User: Which surface of the target does this minibinder cover? The target is the damage-inducible protein DinB from Flavobacteriales.

Target: MKKIILLFVVSLAAYSCEAPRANEKNVKSQEAAQIEYHITDWERSKNHTLAVIEAMPEDKLDYKATPEVRSFAFDIKHMIGGNYGMMSNALGVEAPKFEAELVKTKAEMSQAVTECYDWVIKSLGEFDTSKNSEMIEYFGKYKLTRARAIFKVYEHQAHHKSKAIANQRLAGATPPGYVLFD

Starting binder: GRPPTEEDKQLAEEFMQQLPLSDDAPIDEETELKMWDLFWGIMSSDGEDSQDDLAKLLELIARVQRR

Advisor: It covers a helical stretch from Phe74 to Met86, flanked by loops carrying Lys64, Arg70, Ala100 and Phe139. All structures and binding effects here are computed estimates that await experimental testing. Each mutant is compared with the incumbent, the best design so far.

User: Does E13Y+W40L in the binder increase binding, decrease it, or leave it unchanged?

Advisor: Predicted binding decreases sharply, and no reliable pose emerges. In the starting binder, Glu13 hydrogen-bonds to the target's Gly140 backbone, while Trp40 lies over Gly81, Gly82, Gly85 and Met86. Leucine may cover that glycine-rich surface poorly, but either replacement could be responsible.

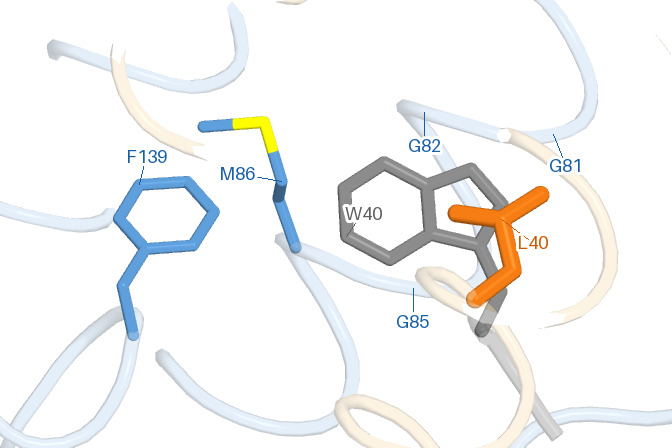
W40L near target Gly81, Gly85 and Met86, with the old side chain gray, the new one orange and target residues blue. Dashes in these pictures mark polar contacts in a single prediction; the text goes by what most predictions agree on, which may be fewer bonds.

User: What consequence does A25Q+E32D have for binding?

Advisor: Modelled binding becomes much weaker. The binder's Gln25 gains contact with target Arg70, and Asp32 keeps glutamate's salt bridge to that arginine. However, binder Glu29 loses its bridge to Lys64 and Leu33 leaves His78, suggesting an unfavorable shift in the fit.

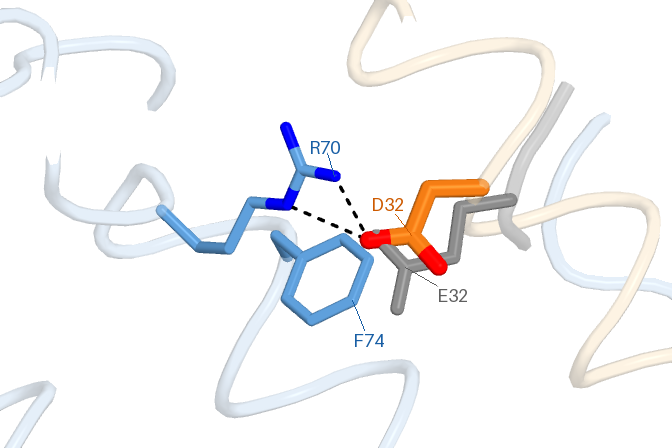
E32D beside target Arg70 and Phe74.

User: What happens to affinity with D23K+W40S?

Advisor: Predicted affinity falls steeply. Binder position 23 loses only a marginal contact with target Glu68. Ser40 hydrogen-bonds to the target backbone at Gly81 and Gly85, which may not repay the loss of tryptophan's broad packing, though the charge reversal could also contribute.

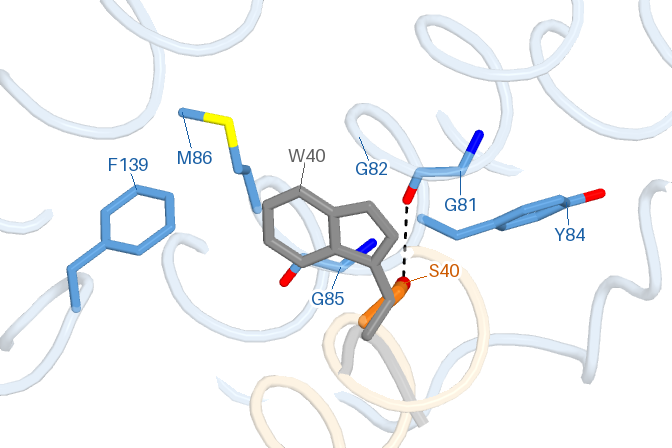
W40S near target Gly81, Gly85 and Met86.

User: In which direction does L19I+E30L shift affinity?

Advisor: Likely far downward, with no dependable pose. The binder's Leu19 bonds to target Arg70 through its backbone, and Glu30 has no lasting target contact, so the contacts don't explain this result.

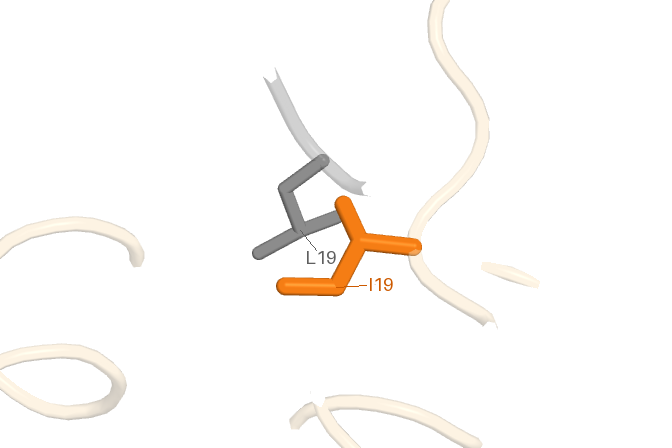
L19I, overlaid on the incumbent's pose.

User: Suppose E29Q+L33T were present. Would this be a poorer binder?

Advisor: Yes, a far poorer one by prediction, with its placement uncertain. Binder Glu29 normally forms a salt bridge with target Lys64 and hydrogen bonds with Ser71, while Leu33 rests against Phe74, Lys77, His78 and Ala100. Glutamine removes the charge and threonine shrinks the hydrophobic surface, both plausible costs.

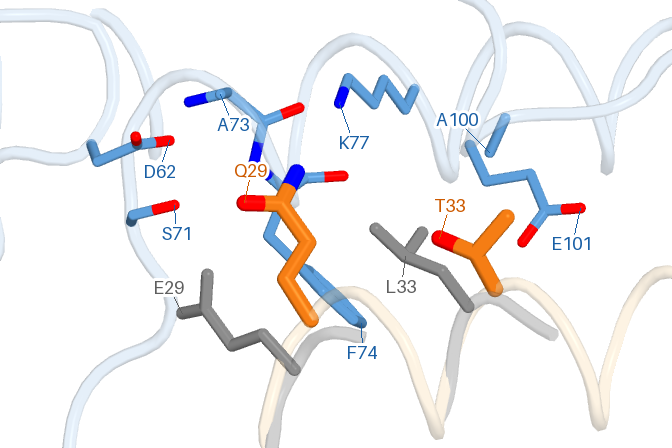
E29Q+L33T, overlaid on the incumbent's pose near target Ser71, Phe74 and Lys77.

User: How would you classify the effect of F39A+S44N on binding?

Advisor: As a large predicted decrease. Alanine gives up the packing of binder Phe39 against target Phe139, and Asn44, like the serine before it, only grazes the area around Ser88. The Glu29 bridge to target Lys64 also disappears.

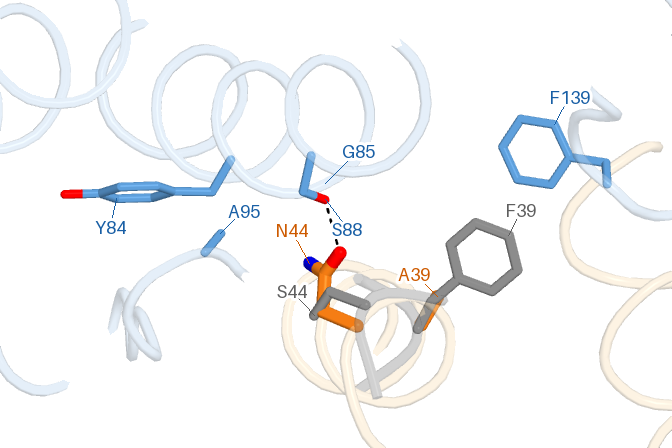
F39A+S44N near target Phe139, Ser88 and Ala95.

User: What does E29L+D53W do to binding?

Advisor: Computed binding becomes far weaker, without a trustworthy pose. Leucine at binder position 29 cannot supply glutamate's polar bonds to target Lys64 and Ser71. Asp53 merely brushes target Lys97, so position 29 is the likelier cause, though this is not isolated.

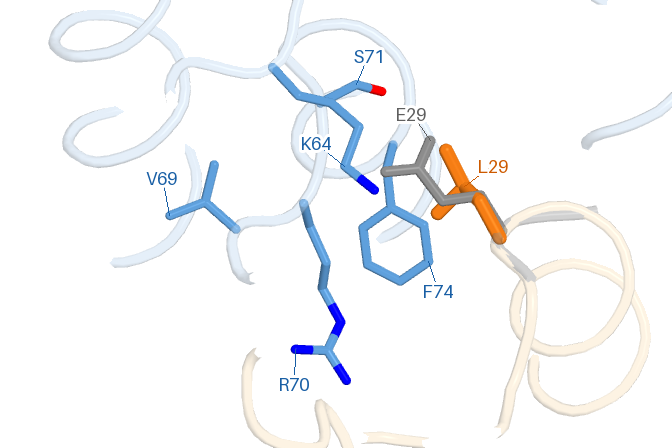
E29L, overlaid on the incumbent's pose near target Lys64, Ser71 and Phe74.

User: What happens to affinity when K34R+W36H is introduced?

Advisor: It is predicted to fall substantially. Binder position 34 stays marginal to target Glu101. Trp36 spans the target's His78 and Phe139, whereas the smaller histidine reaches only His78, suggesting that the larger ring matters.

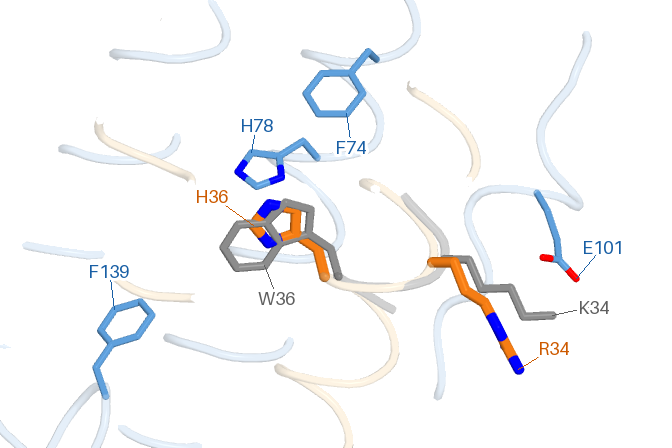
K34R+W36H near target His78, Glu101 and Phe139.

User: Which way does W36T+D37F move affinity?

Advisor: Likely far downward, and no convincing pose forms. Threonine removes the binder's large ring at 36, and phenylalanine cannot reproduce the hydrogen bond from Asp37 to the target's Ala100 backbone. Either could account for the drop.

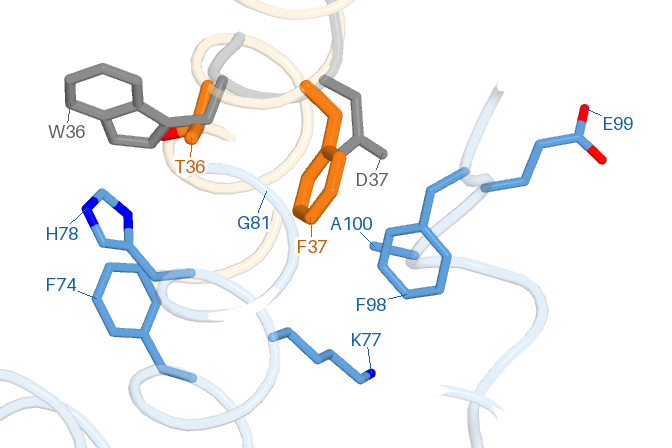
W36T+D37F near target His78, Glu99 and Ala100.

User: Would F39Y+S44Q make it a poorer binder?

Advisor: No, a better one in the predictions. Binder Tyr39 preserves the aromatic packing against target Phe139. Where serine only grazed the target, the longer Gln44 hydrogen-bonds to Ser88 and the Ala95 backbone. That reach plausibly helps, although the replacements are not separated. This mutant becomes the incumbent, and both carry forward.

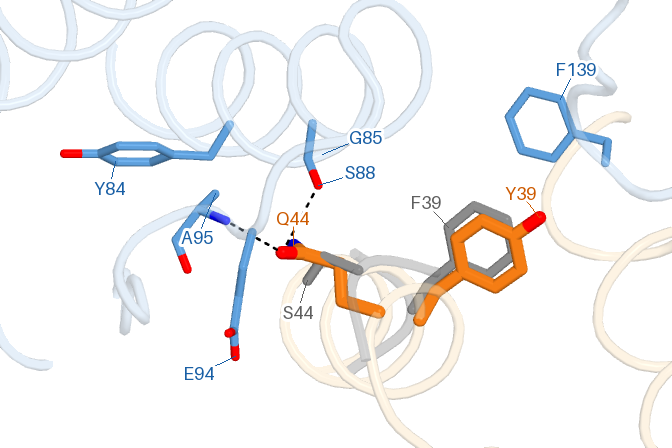
F39Y+S44Q near target Phe139, Ser88 and Ala95.

User: Is binding increased, decreased or unchanged by M16R+Y39S?

Advisor: Greatly decreased in the model, which finds no reliable pose. Binder Met16 and Tyr39 both lean on target Phe139. A charged arginine and a small serine probably make poor partners for that hydrophobic ring.

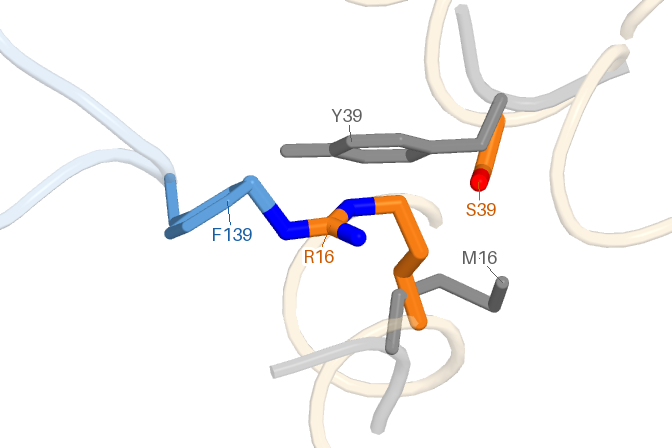
M16R+Y39S beside target Phe139.

User: What consequence does E32K+L33F have?

Advisor: Predicted binding weakens greatly, and the pose is unresolved. Lysine puts a positive charge where binder Glu32 pairs with target Arg70. Phenylalanine may also crowd the space that Leu33 fills beside target Phe74 and Lys77.

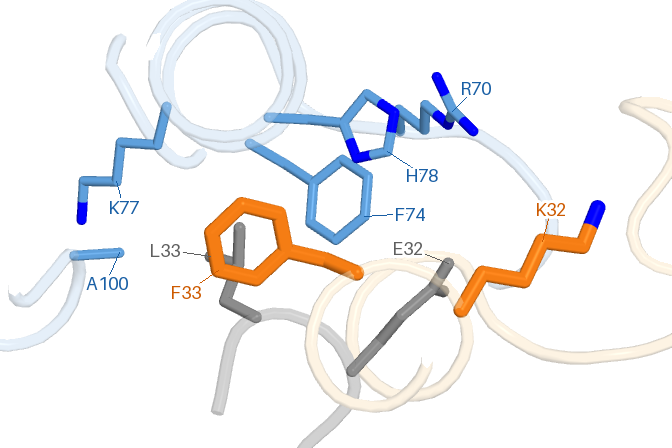
E32K+L33F near target Arg70, Phe74 and Lys77.

User: What happens to affinity with P20E+W40N?

Advisor: Predicted affinity rises. Binder Pro20 has no lasting target contact, but Glu20 hydrogen-bonds to His78, His156 and His160 and lies against Phe139. Asn40 trades most of tryptophan's packing for a hydrogen bond to the target's Gly81 backbone. The binder's backbone also gains bonds to Arg70 and Glu68.

A carboxylate suits clustered histidines, so Glu20 may drive the gain, especially as Ser40 also bonds to Gly81 in a losing mutant. Neither replacement appears alone, however. Both join the incumbent.

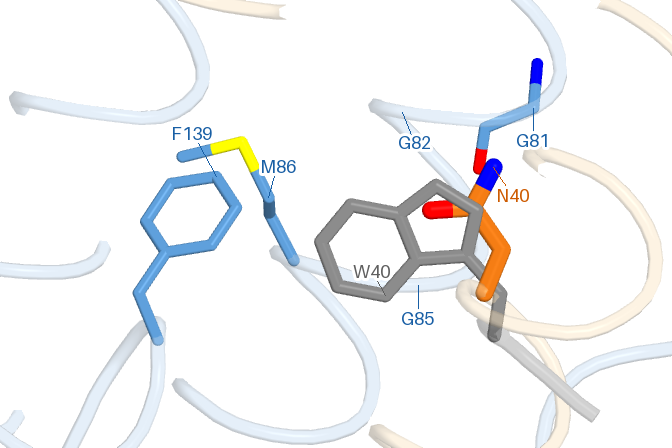
W40N near target Gly81, Gly85 and Met86.

User: Predict the direction in which D24P+E29K shifts affinity.

Advisor: Likely steeply downward, with no dependable pose. Lysine at binder position 29 would face the like-charged target Lys64. Proline may also distort the binder loop where the Asp24 backbone bonds to target Arg70.

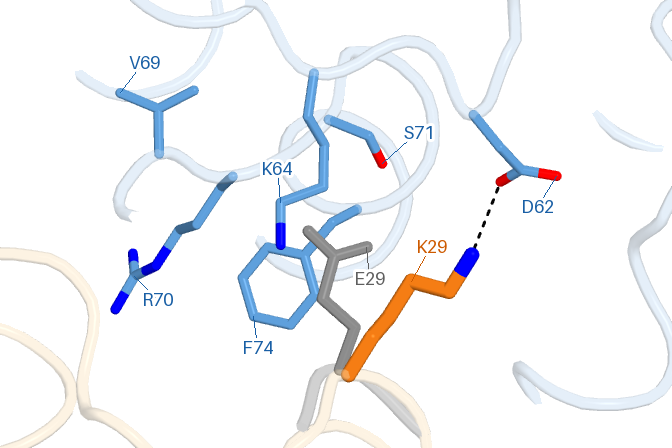
E29K near target Lys64, Ser71 and Phe74.

User: Suppose D24N+E32L were present. Would binding be poorer?

Advisor: Yes, much poorer by prediction. Binder Leu32 still touches target Phe74 but cannot form the Arg70 salt bridge. The backbone bonds from binder residues 19, 22 and 24 to Arg70 vanish too, as does that from Ala25 to Glu68. A new bridge from binder Asp23 to Lys163 apparently cannot compensate.

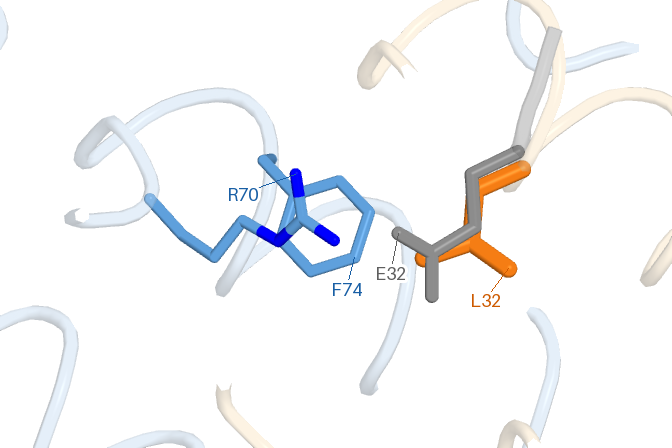
E32L beside target Arg70 and Phe74.

User: Classify the effect of E29D+K34I on binding.

Advisor: Essentially unchanged in the predictions. Binder Asp29 keeps the salt bridge to target Lys64 and the hydrogen bonds to Ser71, while Ile34 remains peripheral to Glu101. Since mutants with glutamine, leucine or lysine at 29 fare badly, charge seems more important there than length. The incumbent stays.

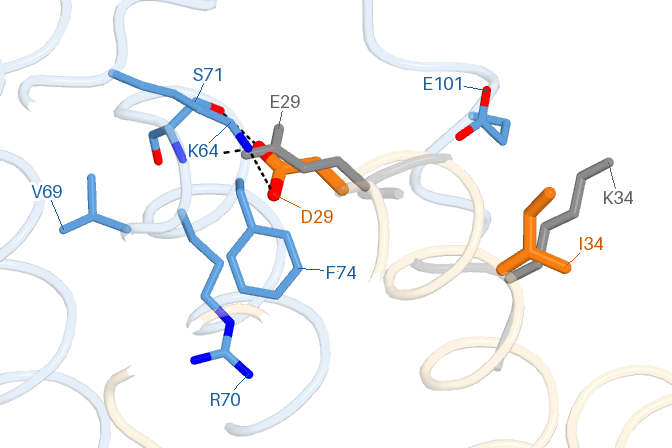
E29D+K34I near target Lys64, Ser71 and Glu101.

User: Which design is best overall?

Advisor: The one carrying P20E+F39Y+W40N+S44Q, which is predicted to bind far better than the start and has a confidently modelled interface.

Final binder: GRPPTEEDKQLAEEFMQQLELSDDAPIDEETELKMWDLYNGIMQSDGEDSQDDLAKLLELIARVQRR

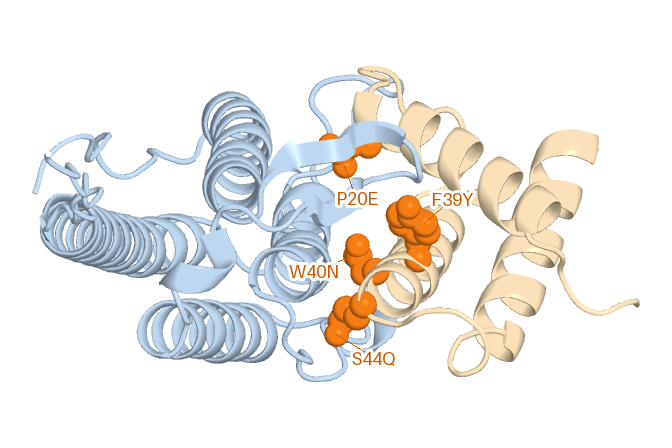
The final complex, with the target pale blue, the binder pale orange and side chains that differ from the start as orange spheres.

User: What does this target want from a binder?

Advisor: The predictions favor acidic binder side chains at three sites: Glu20 at the target's histidine cluster, glutamate or aspartate at 29 for Lys64 and Ser71, and Glu32 for Arg70, which also holds the binder's loop backbone.

They favor hydrophobic cover for target Phe139 from binder Met16, Trp36 and an aromatic ring at 39, with Leu33 against Phe74. Binder Asp37, Asn40 and Gln44 supply hydrogen bonds to the target backbone, and Gln44 also reaches Ser88.

They disfavor removing or reversing the charges at binder positions 29 and 32, shrinking the rings at 36 and 39, and disturbing the loop beside target Arg70. Every mutant pairs two replacements, so these individual preferences remain inferences.